# Reshaping a nanobody against a winged helix-turn-helix regulator

A leucine on one helix of the target, a winged helix-turn-helix transcriptional regulator from Rhodobacterales, lay at the center of the binding site. In the starting nanobody, side chains from CDR1, CDR3 and the framework converged on it. All structures and binding effects here were predicted by models, and experiments might disagree.

Target sequence: MPKHENDENIARALKSLCHPRRIIIMRLLSETKGSELAFRQLQLATGLKNNTLLHHLREMERGWLLTRQRKGPETYYKLSADSLLHSMDLIHEIMNARFHSSQAA

Starting nanobody: EVQLVESGGGLVQTGGSLRLSCTASGSMAALDSMGWYRQVPGTQYELVAGIHPDGGTKYEDSVKGRFTISRDNAKNTLYLQMNSLKPEDTGMYYCAGLALRFSSMSWGQGTQVTVSS

This is the structural model for those sequences.
Amino acid sequence: MPKHENDENIARALKSLCHPRRIIIMRLLSETKGSELAFRQLQLATGLKNNTLLHHLREMERGWLLTRQRKGPETYYKLSADSLLHSMDLIHEIMNARFHSSQAA
Amino acid sequence: EVQLVESGGGLVQTGGSLRLSCTASGSMAALDSMGWYRQVPGTQYELVAGIHPDGGTKYEDSVKGRFTISRDNAKNTLYLQMNSLKPEDTGMYYCAGLALRFSSMSWGQGTQVTVSS
Repeated sequence: MPKHENDENIARALKSLCHPRRIIIMRLLSETKGSELAFRQLQLATGLKNNTLLHHLREMERGWLLTRQRKGPETYYKLSADSLLHSMDLIHEIMNARFHSSQAA
Repeated sequence: EVQLVESGGGLVQTGGSLRLSCTASGSMAALDSMGWYRQVPGTQYELVAGIHPDGGTKYEDSVKGRFTISRDNAKNTLYLQMNSLKPEDTGMYYCAGLALRFSSMSWGQGTQVTVSS
């Protein structure tokens, strides 16, 4: 049985996607080779203002959905879905707990 | 490789109009989102107007209602219609296009727009 400390991590991961624009950013990253886009590429693709785009990218970083790397003068953002996928597995386990408890009896 | 070439810049009086054109050397259909950036000397590039593959458009607040971006894939051309020009609109304007699949961005060499008082 997963420990209760996972609840906070699950909540952070889900909160990172709790905005339509962040779903769009995730989709854009998943559609590109290497799952990585520079800030200006994301800006052109989304049409978002600098501060708005930065806000969404930071919210996604807080939930471990993105990693950030400077490559020369450019900052690149790479999709890192492992934490989110793990959280989805944990949520699935929570939803199935009654089923497993019923069978073990 | 898609090359972008801008034209239509120039000197215009306050209140005047200009139409910028951006012609692609290859098929413009290979580019997903496209847009116009501008740079005032000593500043960063700012996205002035963008157009997405679904035809949706986005504009920087200071140009809303005055500028119109449009895209004609058949003519391989992106346009920026600039009306009610102000001295603050002075700058080098760049056409840009994103090939999302390849994380690849094409830029034009820029066209100068100068708005006199």

Residues are numbered sequentially along each chain, not by an antibody scheme. Around that central leucine, target Leu44, CDR3 reached toward the target's Thr32 and Lys33, while the framework met Arg40, Gln43 and Lys49. Each trial made substitutions in the template, meaning the best design so far, and was compared with it.

## The rim around target Leu44 and Ala45

Trial 1 introduced M34Y/L98W. Binder Met34 in CDR1 only grazed target Leu44, while Leu98 in CDR3 rested against target Gln41 and Ala45. The pair was predicted to weaken binding greatly, and no reliable complex emerged. Two large aromatic rings may have overfilled the space, though either could have been responsible.

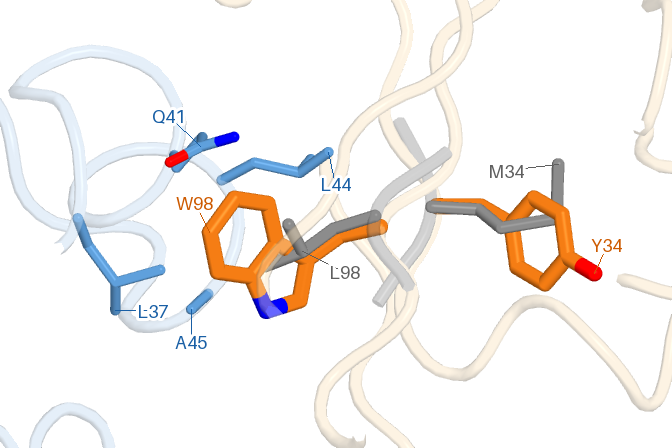
M34Y/L98W laid onto the template's pose near target Gln41, Leu44 and Ala45, with old side chains gray, new ones orange and target residues blue. Here and below, any dashes link polar atoms that lie close in one sampled model; the discussion ignores those that don't recur across predictions.

In trial 2, H52M/A96Y replaced the CDR2 histidine, which hydrogen-bonded to the backbone of target Ala45 and touched Thr46, and a CDR3 alanine at the edge of target Leu44. A much weaker binder was expected, with no dependable pose. Methionine could not reproduce the histidine's hydrogen bond, and tyrosine may have been too bulky for an alanine's place.

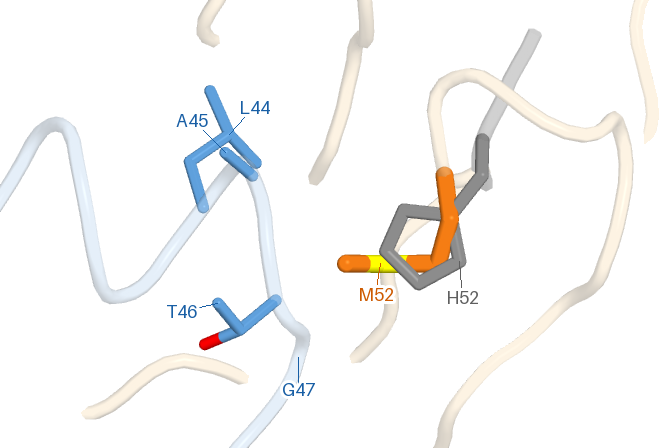
H52M laid onto the template's pose beside target Leu44, Ala45, Thr46 and Gly47.

## CDR3 along target Thr32 and Gln41

Trial 3 made F102L/S104T at two CDR3 positions with only glancing contacts, Phe102 with target Thr32 and Ser104 with target Gln41. Predicted binding was essentially unchanged, and the template was kept. Leu102 made no lasting contact, Thr104 still skimmed Gln41, and binder Ser103 lost its backbone hydrogen bond to Thr32. Both positions seemed peripheral enough to accept modest changes.

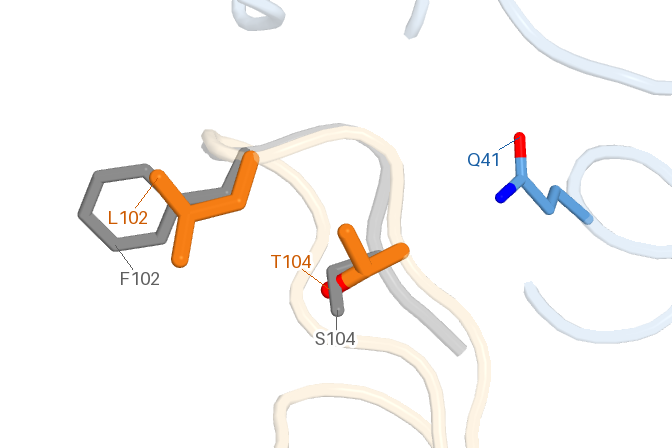
F102L/S104T near target Gln41.

G35E/S103M followed in trial 4. Binder Gly35, at the end of CDR1, lay just within reach of target Leu44. Ser103 hydrogen-bonded through its backbone to target Thr32 and Gln41, and through its hydroxyl to Gln41 and the Glu36 backbone. The model predicted far weaker binding and could not place the nanobody with confidence. A charge beside a leucine, or a long side chain in a tight polar niche, could each have been costly.

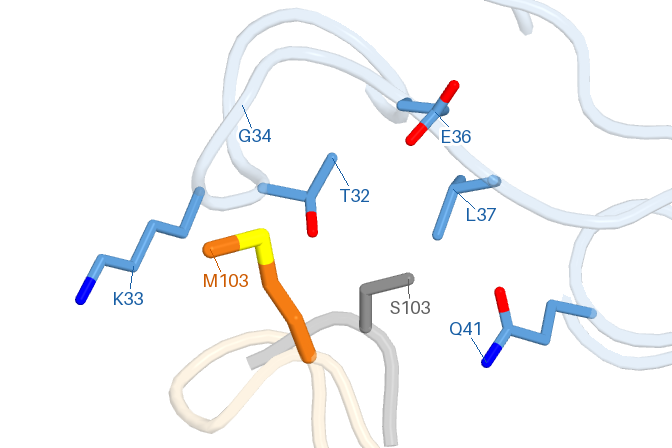
S103M laid onto the template's pose among target Thr32, Glu36, Leu37 and Gln41.

Trial 5, S103A/S104Y, removed that same hydroxyl from binder Ser103 and put a ring in place of Ser104, which brushed target Gln41. This was predicted to strengthen binding, and the variant became the template. Ala103 retained only the backbone hydrogen bond to Gln41, and Tyr104 remained marginal. Elsewhere, framework Tyr45 gained a backbone hydrogen bond to target Asn50, while binder His52 and Leu100 lost their packing against target Thr46 and Glu31, respectively. The local contacts did not explain the gain, but they suggested that the serine's hydroxyl was dispensable.

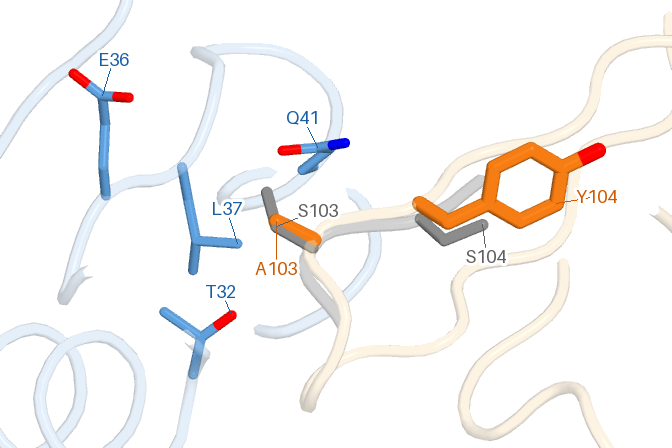
S103A/S104Y beside target Thr32, Glu36, Leu37 and Gln41.

Trial 6 applied L100Y/M105S to two hydrophobic CDR3 residues. Leu100 nestled against target Leu28 and Leu37, with a backbone hydrogen bond to Thr32, and Met105 lay across target Arg40, Gln41 and Leu44. Binding was predicted to weaken sharply, and the pose became uncertain. Serine probably left much of the methionine's surface uncovered, and tyrosine may have fitted poorly against the target's leucines.

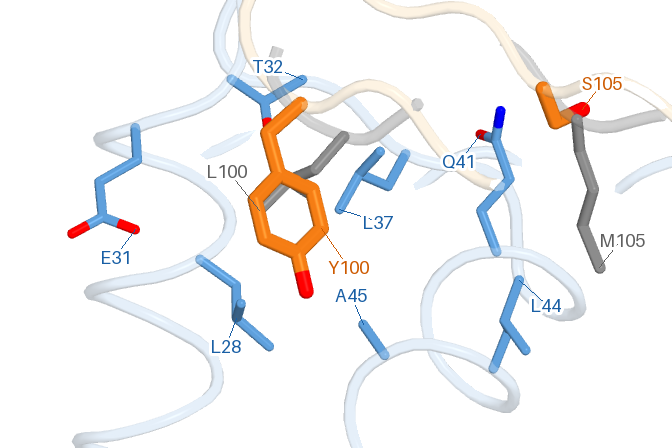
L100Y/M105S near target Leu28, Leu37, Gln41 and Leu44.

In trial 7, R101N/M105F changed that methionine again, along with binder Arg101, whose backbone hydrogen-bonded to the backbone of target Lys33. The variant was expected to be a far weaker binder and had no trustworthy pose. Asparagine could in principle have kept a backbone bond, so one possibility was that a rigid ring could not follow the surface as flexible methionine did.

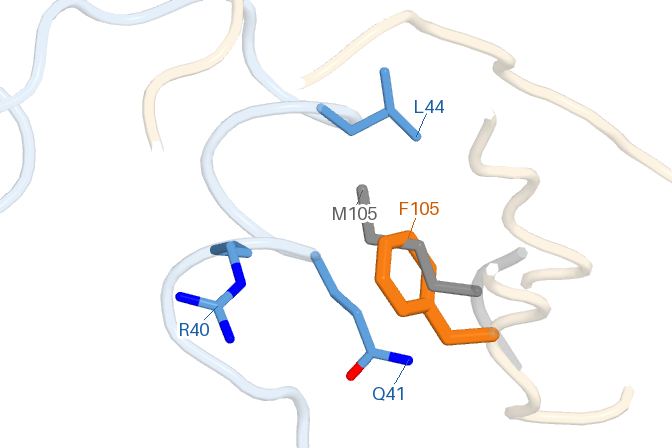
M105F against target Arg40, Gln41 and Leu44.

## The face opposite target Leu44 and its flanking loops

Trial 8, G35A/G97P, replaced two binder glycines, at the end of CDR1 and the base of CDR3, that each lightly touched target Leu44. A large loss of binding was predicted, without a credible complex. Having no side chain, these glycines may have left room for the leucine. Proline would also have constrained the CDR3 backbone.

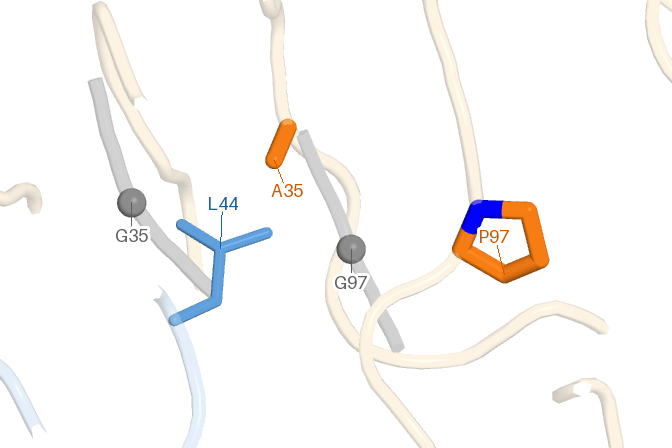
G35A/G97P beside target Leu44.

For trial 9, the substitutions were M34I/L100Q. Binder Met34 sat at the fringe of target Leu44, and Leu100 covered target Leu28 and Leu37. The pair was predicted to weaken binding severely, leaving the docking unresolved. Glutamine offered a polar amide to a greasy patch, while branched isoleucine may have disturbed the nanobody's core, into which this position usually points.

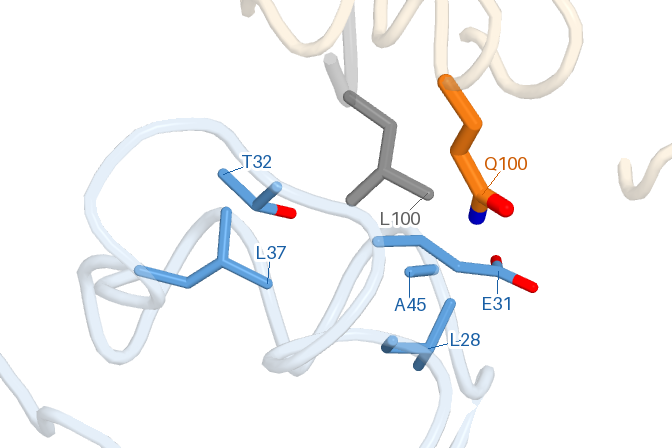
L100Q near target Leu28, Thr32, Leu37 and Ala45.

Trial 10 returned to the binder glycines bordering target Leu44 with G35P/G97A. This arrangement was also expected to be a much weaker binder, and no convincing pose was found. Proline tends to disrupt a β-strand, and even alanine's methyl group may have crowded the leucine.

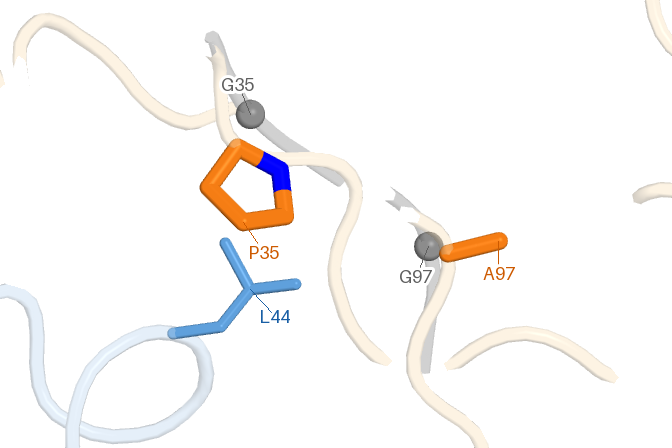
G35P/G97A laid onto the template's pose at target Leu44.

Trial 11 combined G97T/A103S. Binder Gly97 grazed target Leu44, and the backbone of Ala103 hydrogen-bonded to target Gln41. Predicted binding fell steeply, and the complex could not be modelled reliably. Because serine had been accommodated at position 103 in the starting design, threonine's bulk was the likelier cause, although it was never tested alone.

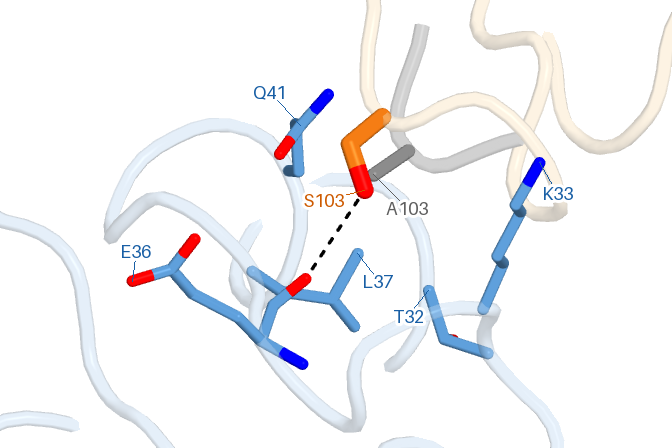
A103S near target Thr32, Glu36, Leu37 and Gln41.

In trial 12, S33K/A103L lengthened CDR1 Ser33, which leaned on target Leu44, and Ala103, whose backbone bonded to target Gln41. The model pointed to a far weaker binder with no settled orientation. Lysine brought length and charge to a nonpolar contact, and leucine, like methionine earlier, may have been too large for position 103.

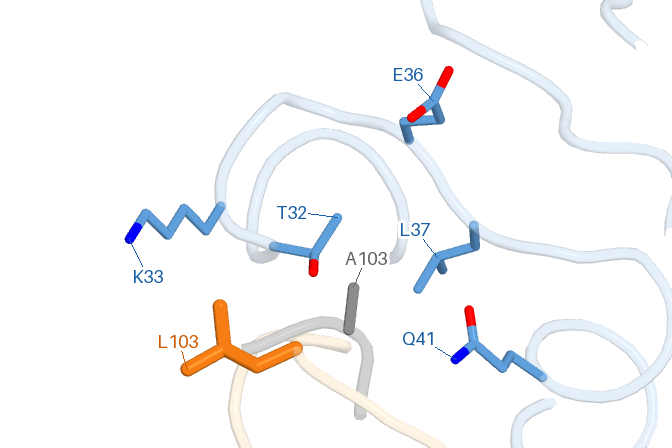
A103L laid onto the template's pose among target Thr32, Glu36, Leu37 and Gln41.

Trial 13 tested S33G/H52N. Binder Ser33 contacted target Leu44, whereas His52 by then only skirted the target from Leu44 to Gly47. These substitutions were predicted to weaken binding greatly, and the pose was again doubtful. Both reduced side-chain size, so they may have opened a gap along this edge or loosened the loops.

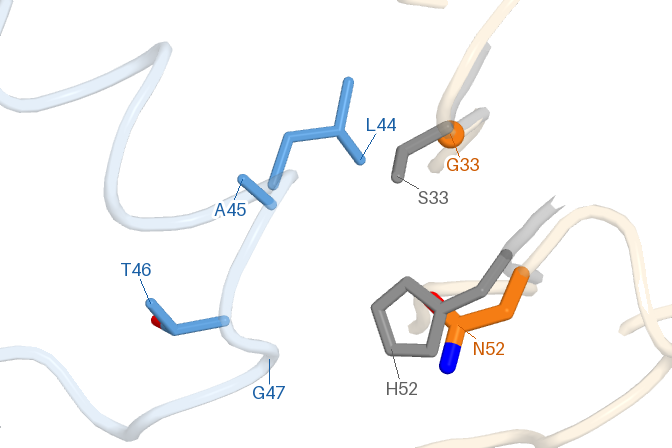
S33G/H52N along target Leu44, Ala45, Thr46 and Gly47.

With G35A/F102M, trial 14 altered two faint contacts, binder Gly35 with target Leu44 and Phe102 with target Lys33. A much weaker binder was expected, and no reliable placement emerged. Position 102 had accepted leucine in trial 3, so suspicion fell on the methyl group added at position 35, though it was not isolated.

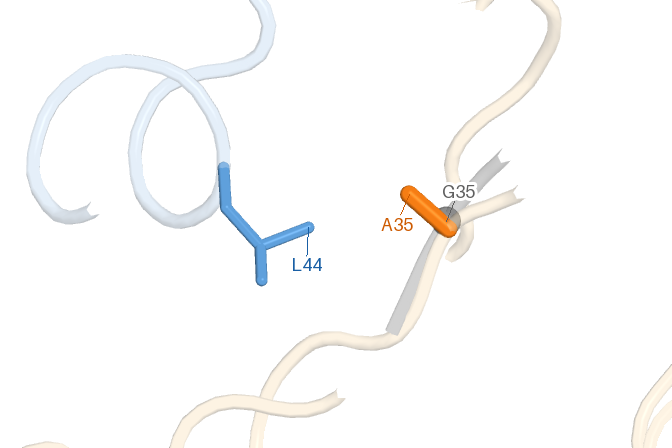
G35A beside target Leu44.

Trial 15, G35T/A96M, enlarged binder Gly35 and Ala96, both in slight contact with target Leu44. The prediction was a drastic weakening of binding, with no well-defined complex. As in the other variants at these positions, added bulk may have kept the leucine from settling against the nanobody.

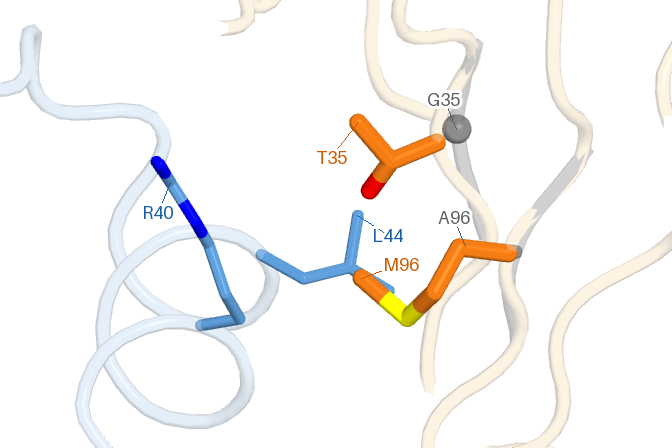
G35T/A96M laid onto the template's pose near target Arg40 and Leu44.

## The surface from target Gln41 to Gly47

Trial 16 introduced S33V/K58F. Binder Ser33 rested on target Leu44, and Lys58 in CDR2 lay against target Gly47. The variant was expected to be a stronger binder and became the template. Val33 touched both Leu44 and Ala45, Phe58 spanned Leu44 and Gly47, and framework Leu47 picked up contact with Leu44. Together they probably gave the target's leucine a more hydrophobic surround. Valine may have offered a compact nonpolar surface that serine, glycine and lysine lacked, and a flat ring can lie close against a glycine.

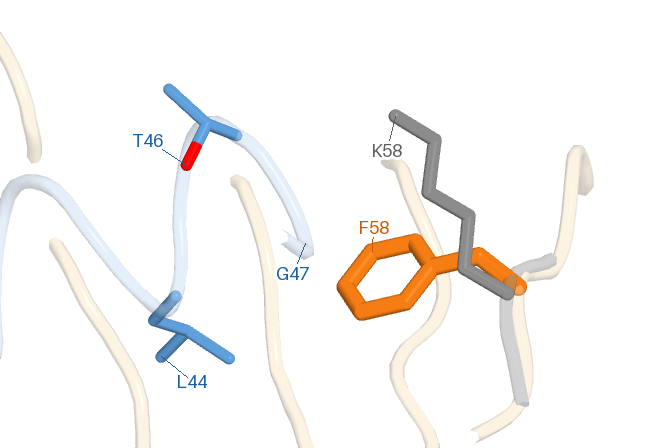
K58F beside target Leu44, Thr46 and Gly47.

Trial 17 made L31F/L98V. Binder Leu31 in CDR1 had no persistent target contact, and Leu98 at this stage rested only against target Gln41. The pair was predicted to strengthen binding and was carried forward. Phe31 stayed clear of the target, while Val98 contacted both Gln41 and Leu44. Binder Leu100 also shifted, leaving target Leu28 and meeting Ala45. The shorter valine may have let CDR3 sit closer to the helix, but an indirect effect of Phe31 could not be excluded.

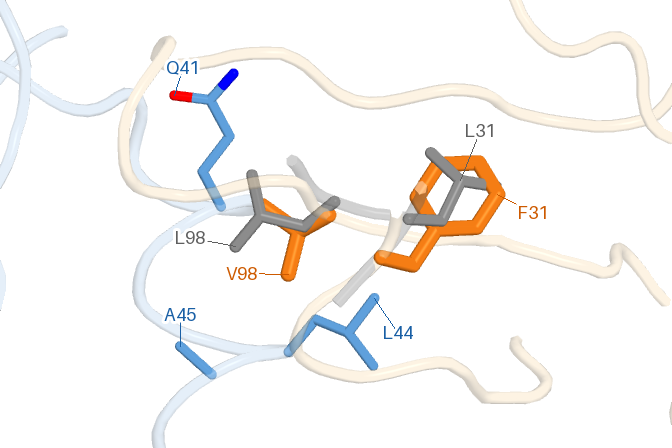
L31F/L98V near target Gln41, Leu44 and Ala45.

## The assembled interface

The best design came from trial 17 and carried L31F/S33V/K58F/L98V/S103A/S104Y. It was expected to be a far stronger binder than the starting nanobody, although its modelled interface was only moderately certain.

Final nanobody: EVQLVESGGGLVQTGGSLRLSCTASGSMAAFDVMGWYRQVPGTQYELVAGIHPDGGTFYEDSVKGRFTISRDNAKNTLYLQMNSLKPEDTGMYYCAGVALRFAYMSWGQGTQVTVSS

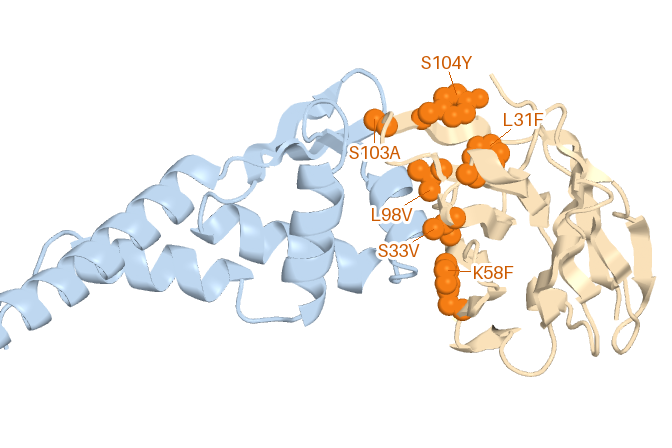
The final complex, with the target pale blue, the binder pale orange and side chains that differ from the start shown as orange spheres.

## What this target wants from a binder

The predictions favored a close hydrophobic surround for target Leu44, supplied by binder Val33, Leu47, Val98 and Met105, with Phe58 over target Gly47. They also favored keeping binder Gly35, Ala96 and Gly97 small. These residues hardly touched the target, yet every variant that enlarged one was predicted to bind far more weakly.

Along CDR3, the favored pattern was an aliphatic residue at position 100 against target Leu37 and Ala45, a small one at 103, and flexible methionine at 105. The backbones of binder Leu100, Arg101 and Ala103 hydrogen-bonded to target Thr32, Lys33 and Gln41, respectively. Binder positions 31, 102 and 104 made little contact and appeared more permissive.

The unchanged framework supplied the other polar anchors. Binder Tyr37 hydrogen-bonded to target Arg40 and Gln43, Tyr45 to target Arg40 and Asn50, and Gln44 to target Asn50. Binder Asp61 formed a salt bridge with target Lys49, and Trp107 rested against target Arg40.

Since every substitution came with a partner, individual effects remained inferences. Taken together, the predictions argued against charge or proline beside target Leu44, large rings at binder positions 96, 98, 100 and 105, and long side chains at 103. They favored compact nonpolar contacts around that leucine, with enough room left for it to fit.